Antibody Fv variants against an Actinomycetes DUF2188 domain-containing protein

The starting design was an antibody Fv that sat mainly along the strands and loops near the C-terminus of its target, a DUF2188 domain-containing protein from Actinomycetes. All structures and binding outcomes here were computed, not measured.

Target sequence: MSERHVVPDRATGGGWKVTGADSAESQTATQADAIDEAEQELRHSGGGELLIHGLRGQVCDKRLVQSRTEEA

Starting design: VH: EVQLVQSGAEVKKPGSSVKVSCKASGGTFSNSAISWVRQAPGQGLEWMGGILPYFGTANYAQKFQGRVTITADESTSTAYMELSSLRSEDTAVYYCARVLFTITGTDEVSWGQGTLVTVSS VL: NFMLTQPHSVSESPGKTVTISCTRSSGDIGFYYVYWYQQRPGSAPTTVIYRIDKRASGVPDRFSGSIDSSSNSASLTISGLKTEDEADYYCQSTKYSISDSVFGGGTKLTVL

Backbone model:
């Protein structure tokens, strides 16, 4: 399960959002908060890649986020 | 097309410092990770550290912690590696390497041409 | 912290297939990024494989990358060996991104 993006939220003019096929698509005021939310989503959805975008839309980091290891 | 051009060879005395530059062309610099890798004569590649220019955050190999500083200047698309307290065993070719992040492209690694640093008394 | 272990050397005849292993000492190698580099004498390294199994631009399809989870290792496989493949080969693996990584000790490939 696989991929989330942190992108500027251009509709709100200064906010950030998390996107991806299975994302809750959270909105946050800061990039750091969006990164934290995206990592949490990935931990709970089997892990995967996080692509972090800068203010001009450019990808500025890719992270591997490990899933929470739970059998239930 | 991405090119990395490094500063020229240097001859240094023990105890001094060296600062090697690595200028990137093509693409946006903030969409990269930059690593510094060295190779002593007849030896393998040794990772020294890396930086994410967008965040300005660097990571260093434990062996070099405290002697190496890696920085990036987005306005000039240039990364720097400074190694202090030089010893003869620091004689090596120093490479920069760049991973370009794109949504539609690849995470290919590009290498600079290398910078020979010779440390001798 | 982790280490990557490669054989010091491998050799094989032209036209045959060789596999170079890269064993990660801790952490599931299949979760982390793995890169393979080729270096000829006197030259800077060039990328052969990135992100485990993806060939870099211009690399022939006789080069391939793979993972074996049971041995916690990555492999570079070169089929249809040519004398021009004679070089040193290095693996690199990461923690969470390429900006925090380790190289293997390198493998000298000889084509007899």
């Amino acid at each position: 399960m696989s991929e989330r993006h942190v992108v500027p939220d251009r509709a709100t003019g200064g906010g950030w959002k998390v996107t991806g096929a299975d994302s809750a698509e959270s909105q946050t005021a800061t990039q750091a908060d969006a990164i934290d939310e995206a990592e949490q989503e990935l931990r709970h959805s089997g892990g995967g890649e996080l692509l972090i975008h800068g203010l001009r839309g450019q990808v500025c980091d890719k992270r591997l986020v490990q899933s929470r290891t739970e059998e239930a | 097309e991405v090119q990395l051009v490094q500063s020229g060879a240097e001859v240094k005395k023990p105890g001094s410092s060296v600062k090697v530059s690595c200028k990137a062309s093509g693409g946006t610099f903030s969409n990269s990770a930059i690593s510094w890798v060295r190779q002593a004569p007849g030896q393998g590649l040794e990772w020294m550290g890396g930086i994410l220019p967008y965040f300005g955050t660097a990571n260093y190999a434990q062996k070099f912690q405290g002697r190496v500083t890696i920085t990036a200047d987005e306005s000039t698309s240039t990364a720097y590696m400074e190694l202090s307290s030089l010893r003869s065993e620091d004689t090596a070719v120093y490479y920069c390497a760049r991973v370009l992040f794109t949504i539609t492209g690849t995470d290919e690694v590009s290498w600079g041409q290398g910078t020979l640093v010779t440390v001798s008394s | 912290n982790f280490m990557l272990t490669q054989p010091h050397s491998v050799s094989e005849s032209p036209g045959k297939t060789v596999t170079i292993s890269c064993t990660r000492s801790s952490g599931d190698i299949g979760f982390y990024y793995v890169y393979w580099y080729q270096q000829r004498p006197g030259s800077a390294p060039t990328t052969v494989i990135y992100r485990i199994d993806k060939r870099a631009s211009g690399v022939p399809d006789r080069f391939s990358g793979s993972i074996d989870s049971s041995s916690n290792s990555a492999s570079l496989t070169i089929s249809g060996l040519k004398t021009e493949d004679e070089a040193d080969y290095y693996c690199q693996s990461t923690k969470y991104s390429i900006s925090d990584s380790v190289f293997g000790g390198g493998t000298k490939l000889t084509v007899l």

Binder residues carry H: (heavy) or L: (light), target residues have no prefix, and numbering is sequential along each chain. At the centre, H:Phe101 lay along Val59 to Lys62, and H:Asp107 formed a salt bridge with Lys62. CDR-H1 met Gln58, while CDR-H2 covered Cys60 and Asp61. The light chain reached Leu64 and Gln66, with a salt bridge from L:Arg51 to Glu49.

Round 1 changed H:serine 30 to arginine in CDR-H1, where the serine hydrogen bonded to Gln58. Predicted affinity fell, leaving the starting design as the current lead. No reliable pose emerged, but a long, charged side chain may sit poorly near Arg56.

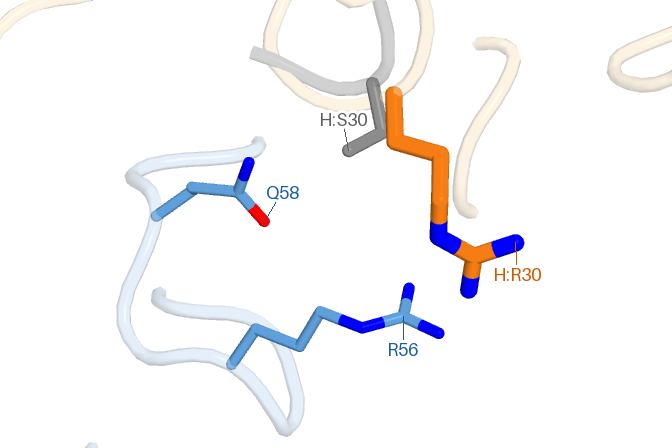
H:serine 30 to arginine beside Arg56 and Gln58, with the old side chain gray, the new one orange and target residues blue. Throughout, dashed lines are the polar contacts of just the one model drawn; some don't hold up in repeat predictions, and the text doesn't count them.

Round 2 took H:phenylalanine 55 to lysine, replacing a CDR-H2 ring that rested on Gln31 and Cys60. This was predicted to weaken binding greatly. The variant could not be placed with confidence; a flexible, charged chain was probably a poor substitute for a broad nonpolar face.

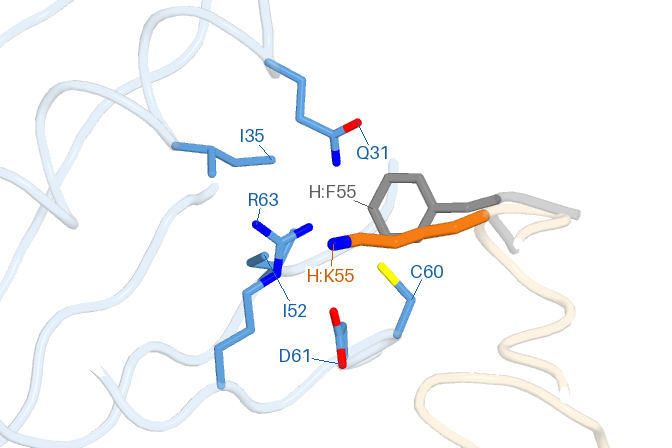
H:phenylalanine 55 to lysine, laid onto the earlier design's pose, near Gln31, Ile35 and Cys60.

Round 3 paired H:leucine 52 to tyrosine with L:tyrosine 33 to lysine. The leucine, in CDR-H2, lay against Asp61, while the tyrosine, in CDR-L1, hydrogen bonded to Glu49 and touched Leu64. Together they were predicted to be harmful. The pose was uncertain, and neither the added bulk nor the added charge could be blamed alone.

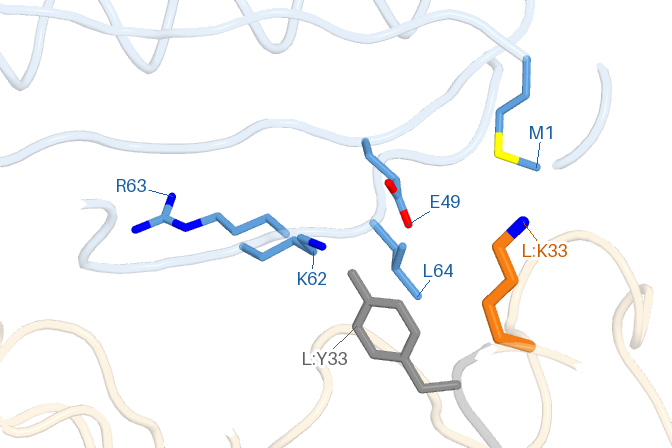
L:tyrosine 33 to lysine, with Glu49, Lys62 and Leu64.

Round 4 combined H:isoleucine 103 to leucine with L:alanine 56 to proline. The CDR-H3 isoleucine contacted His53 and Val59; the CDR-L2 alanine had no lasting contact. Predicted affinity was about unchanged, and neither was kept. Leucine retained Val59 but lost His53, and proline stayed off the target, suggesting that a similar aliphatic side chain sufficed at H:103.

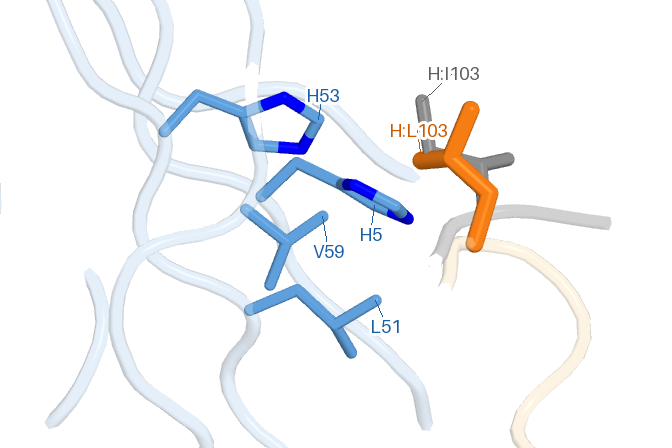
H:isoleucine 103 to leucine, with His53 and Val59.

Round 5 repeated H:isoleucine 103 to leucine, now with L:tyrosine 33 to leucine, altering the residues that met His53 and Val59, and Glu49 and Leu64, respectively. The pair was predicted to be harmless, though it was not carried forward. H:Leu103 again rested on Val59, and L:Leu33 only grazed Leu64. The tyrosine's hydrogen bond seemed dispensable in this setting.

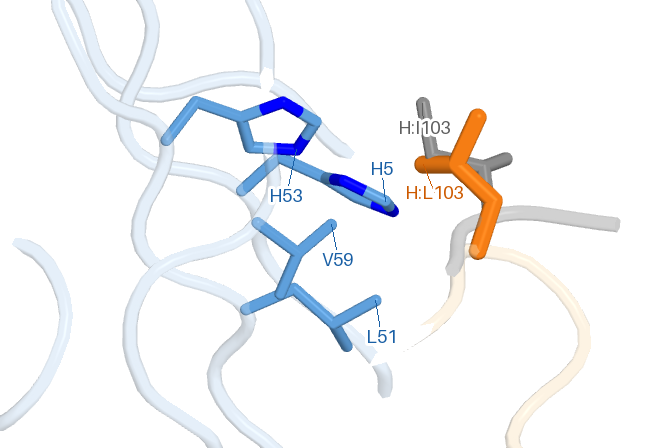
H:isoleucine 103 to leucine, among His5, Leu51, His53 and Val59.

In round 6, H:tyrosine 54 to phenylalanine removed the hydroxyl from a CDR-H2 ring lying on Gly54 and Cys60. The substitution was predicted to weaken binding. That pointed to a polar role for the hydroxyl, although there was no dependable pose to confirm it.

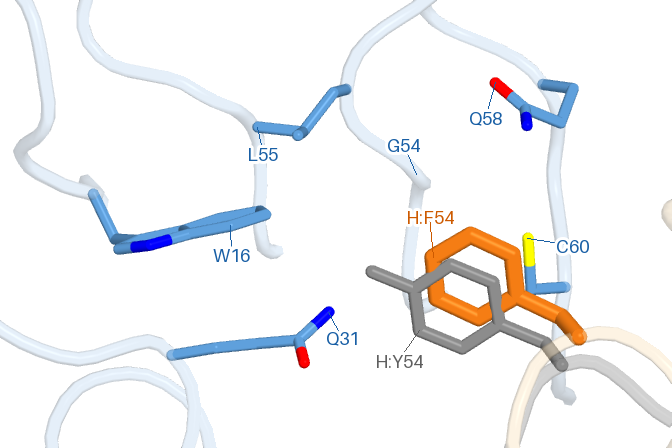
H:tyrosine 54 to phenylalanine, near Gln31, Gly54, Leu55 and Cys60.

Round 7 made L:tyrosine 33 to leucine alone, replacing the partner of Glu49 and Leu64. Predicted affinity held roughly level, and the tyrosine stayed. Leucine made no persistent contact, so the position apparently contributed little in the starting design.

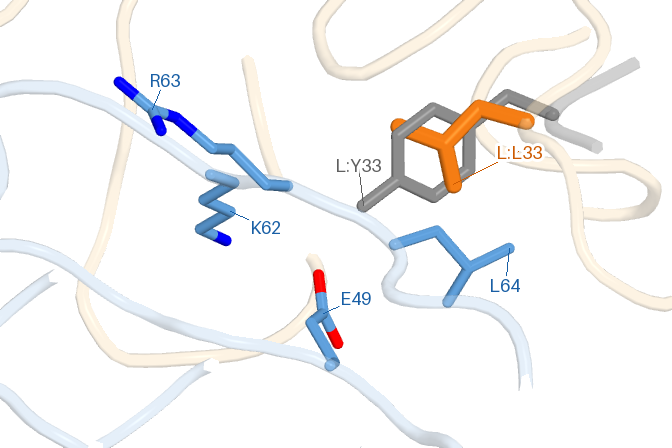
L:tyrosine 33 to leucine, beside Glu49 and Leu64.

Round 8 changed H:phenylalanine 101 to histidine, where the CDR-H3 ring spanned Val59, Cys60, Asp61 and Lys62. Predicted affinity dropped. The complex was not modelled with confidence, but a smaller, more polar ring would plausibly cover this stretch less well.

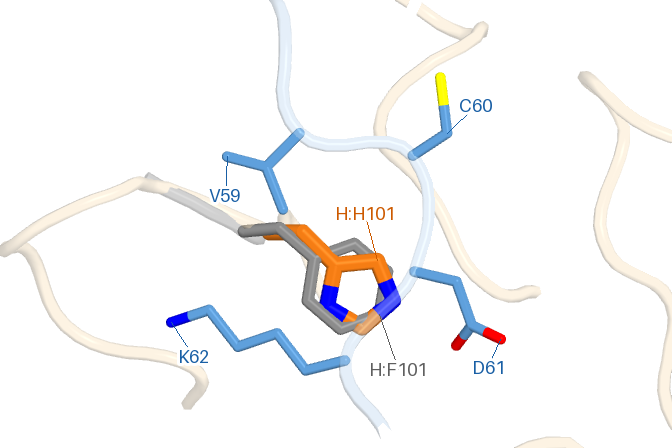
H:phenylalanine 101 to histidine, along Val59 to Lys62.

Round 9 joined H:asparagine 31 to methionine with H:phenylalanine 55 to tyrosine. The CDR-H1 asparagine leaned on Gln58, and the phenylalanine on Gln31 and Cys60. The combination was predicted to be harmful. It gave no trustworthy pose, and the effects of the longer chain and the extra hydroxyl could not be separated.

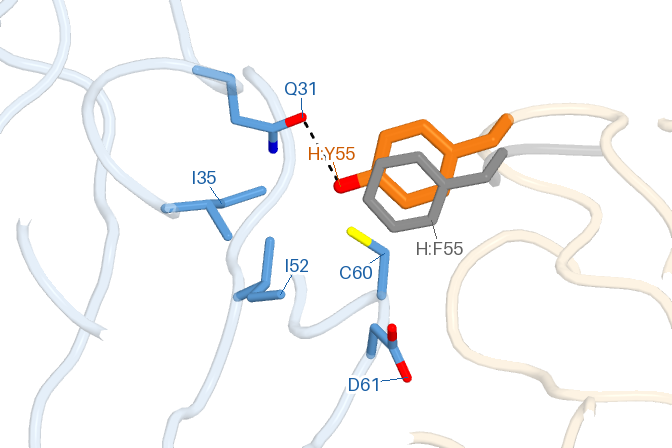
H:phenylalanine 55 to tyrosine, with Gln31, Ile35 and Cys60.

Round 10 took L:phenylalanine 31 to tryptophan in CDR-L1, where the ring touched Gln66. Predicted affinity rose sharply, and this became the current lead. Tryptophan kept Gln66 and also reached Met1, Gly47, Leu64, Val65 and Ser67. The larger indole probably bridged a surface that phenylalanine could only meet at its edge.

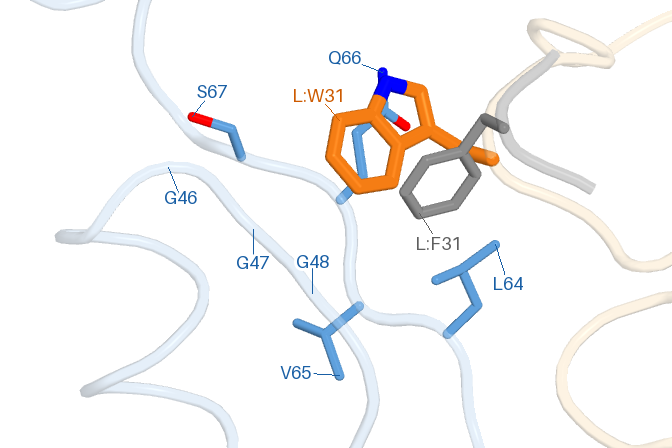
L:phenylalanine 31 to tryptophan, with Gly47 and Leu64 to Ser67.

Round 11 changed L:tryptophan 31 to threonine over that same broad patch. This was predicted to weaken binding severely. Threonine hydrogen bonded to Gln66 but gave up the packing, and the polar contact apparently could not repay the lost surface.

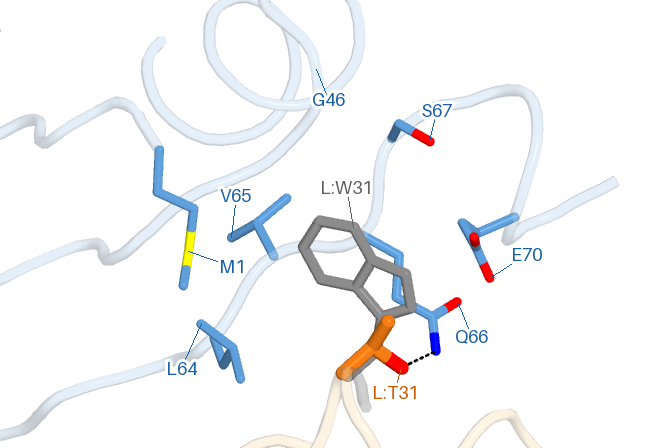
L:tryptophan 31 to threonine, near Met1, Leu64 and Gln66.

In round 12, H:asparagine 31 to serine shortened the side chain resting on Gln58. The substitution was predicted to be helpful and joined L:Trp31 in the current lead. Serine hydrogen bonded to the backbone of Val59, while L:Tyr33 gained packing against Lys62 and a hydrogen bond to the backbone of Arg63. The smaller residue may have let the Fv settle more closely along the strand.

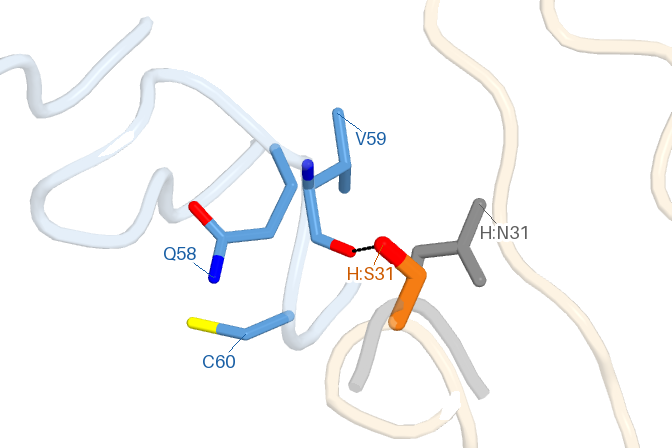
H:asparagine 31 to serine, with Gln58, Val59 and Cys60.

Round 13 tried L:tyrosine 33 to valine. By now the tyrosine lay against Glu49, Lys62, Arg63 and Leu64, hydrogen bonding to Glu49 and the Arg63 backbone. Predicted affinity fell. Valine held only Leu64, and L:Trp31 lost its own contact with that residue. L:Arg51 was no longer close to the like-charged Lys62, but any relief seemed outweighed by valine's short reach.

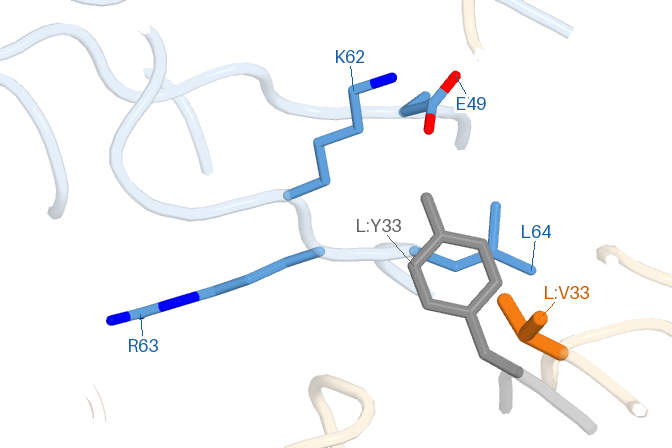
L:tyrosine 33 to valine, with Glu49 and Lys62 to Leu64.

Round 14 put L:tyrosine 33 to asparagine into the same network. The predicted loss of affinity was large. Asparagine merely brushed Leu64, probably lacking even the nonpolar packing that valine supplied. Leucine had been tolerated before the tyrosine gained its extra contacts, so the position may have grown in importance, or leucine may simply have suited it better.

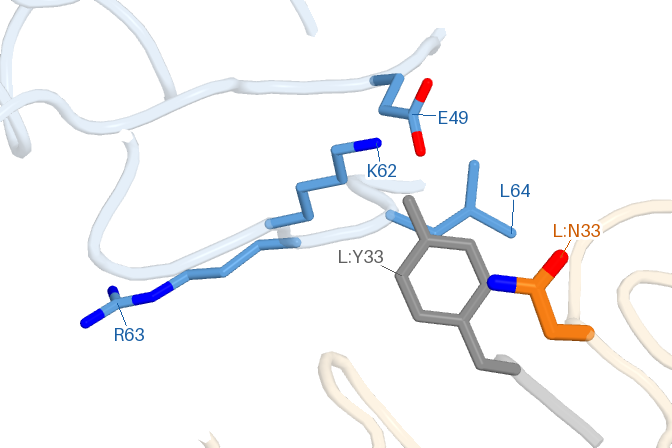
L:tyrosine 33 to asparagine, beside Glu49, Arg63 and Leu64.

Round 15 combined H:phenylalanine 55 to tryptophan with H:glycine 105 to glutamine. The phenylalanine sat on Gln31 and Cys60, and the CDR-H3 glycine scarcely reached Lys62. The pair was predicted to strengthen binding, and both entered the current lead. Tryptophan packed against Ile35 and hydrogen bonded to Asp61, whereas glutamine found no stable partner. H:Tyr54 gained packing and a hydrogen bond with Gln31 while losing a bond to the Leu55 backbone, and the H:Thr104 backbone bonded to Lys62. L:Tyr33 lost its Glu49 packing and its bond to Arg63. The indole, offering both a flat face and an NH donor, was a plausible contributor, but neither substitution was tested alone.

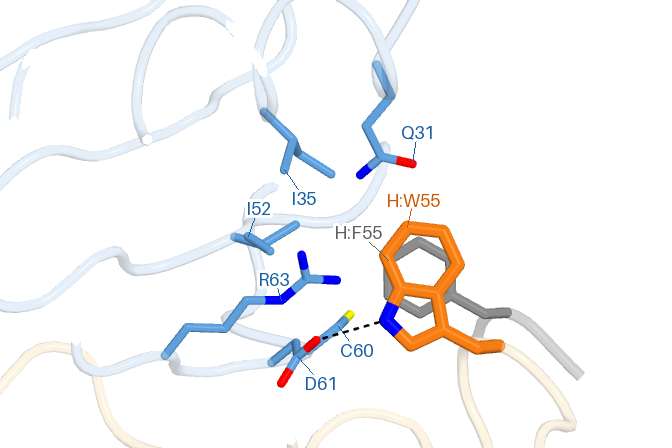
H:phenylalanine 55 to tryptophan, with Gln31, Ile35 and Asp61.

Round 16 changed H:serine 30 to leucine, replacing the hydroxyl bonded to Gln58. Predicted affinity hardly moved, and serine was retained. Leucine skimmed Gln58, Val59 and Cys60; H:Gln105 gained a hydrogen bond to Glu49, and H:Thr104 lost its bond to Lys62. These changes may have cancelled out.

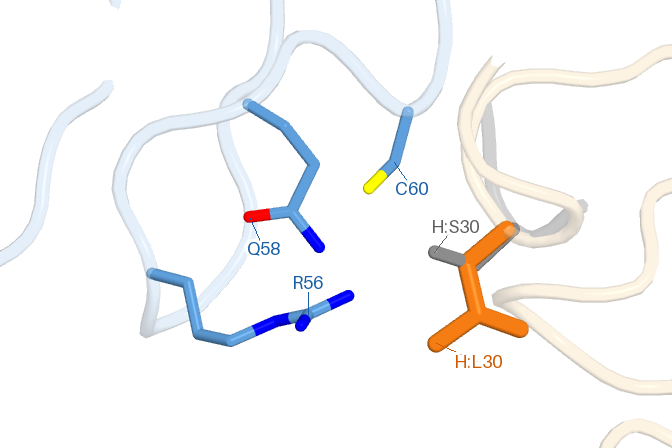
H:serine 30 to leucine, near Arg56, Gln58 and Cys60.

Round 17 took L:tryptophan 31 to leucine, where the indole covered Met1, Gly47, Leu64, Val65 and Gln66. This was predicted to be harmful. Leucine made only glancing contact with Met1, Leu64, Gln66 and Glu70, and packing shifted around Asp61 and L:Tyr33. Hydrophobicity alone seemed insufficient without the indole's breadth.

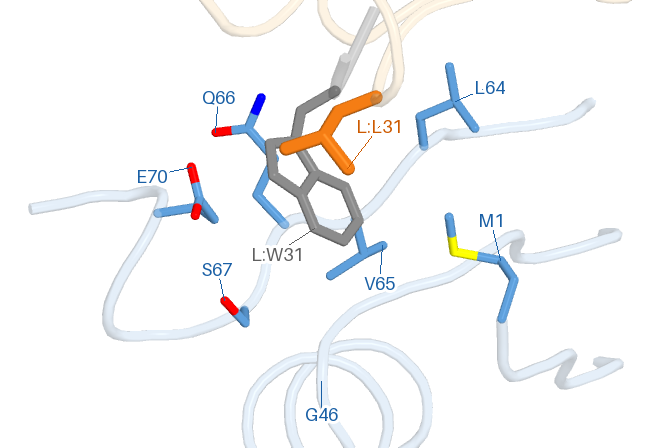
L:tryptophan 31 to leucine, with Met1, Leu64, Gln66 and Glu70.

The best design overall came from round 15 and carried L:Trp31, H:Ser31, H:Trp55 and H:Gln105. It was predicted to bind far better than the start, with a confidently modelled interface.

Final design: VH: EVQLVQSGAEVKKPGSSVKVSCKASGGTFSSSAISWVRQAPGQGLEWMGGILPYWGTANYAQKFQGRVTITADESTSTAYMELSSLRSEDTAVYYCARVLFTITQTDEVSWGQGTLVTVSS VL: NFMLTQPHSVSESPGKTVTISCTRSSGDIGWYYVYWYQQRPGSAPTTVIYRIDKRASGVPDRFSGSIDSSSNSASLTISGLKTEDEADYYCQSTKYSISDSVFGGGTKLTVL

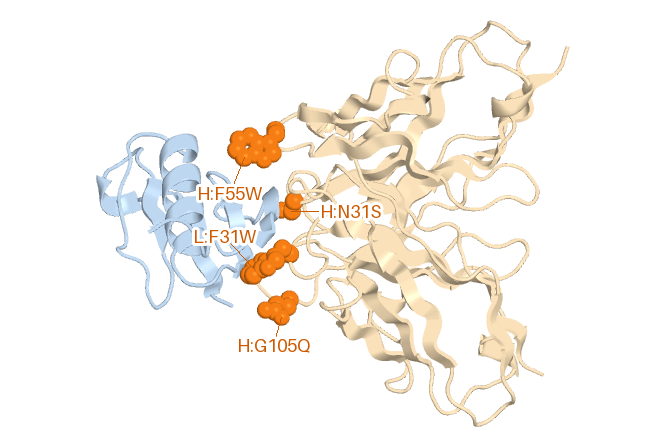
The whole final complex, with the target pale blue, the binder pale orange and side chains that differ from the start as orange spheres.

Against this target, the predictions favor aromatic side chains along the stretch from Val59 to Gln66: phenylalanine at H:101 in the centre, tryptophan at L:31 over the patch around Gly47 and Val65, and tyrosine at L:33 between Glu49 and Leu64. Toward the helix they favor tyrosine at H:54 and tryptophan at H:55, the latter assessed only alongside H:Gln105. A small hydroxyl at H:31 suits the Val59 backbone, and H:103 accepts isoleucine or leucine. The salt bridges from H:Asp107 to Lys62 and L:Arg51 to Glu49 persisted but were never varied. The predictions disfavor arginine at H:30, lysine at H:55, histidine at H:101, removing the H:54 hydroxyl, shrinking L:31, and valine or asparagine at L:33.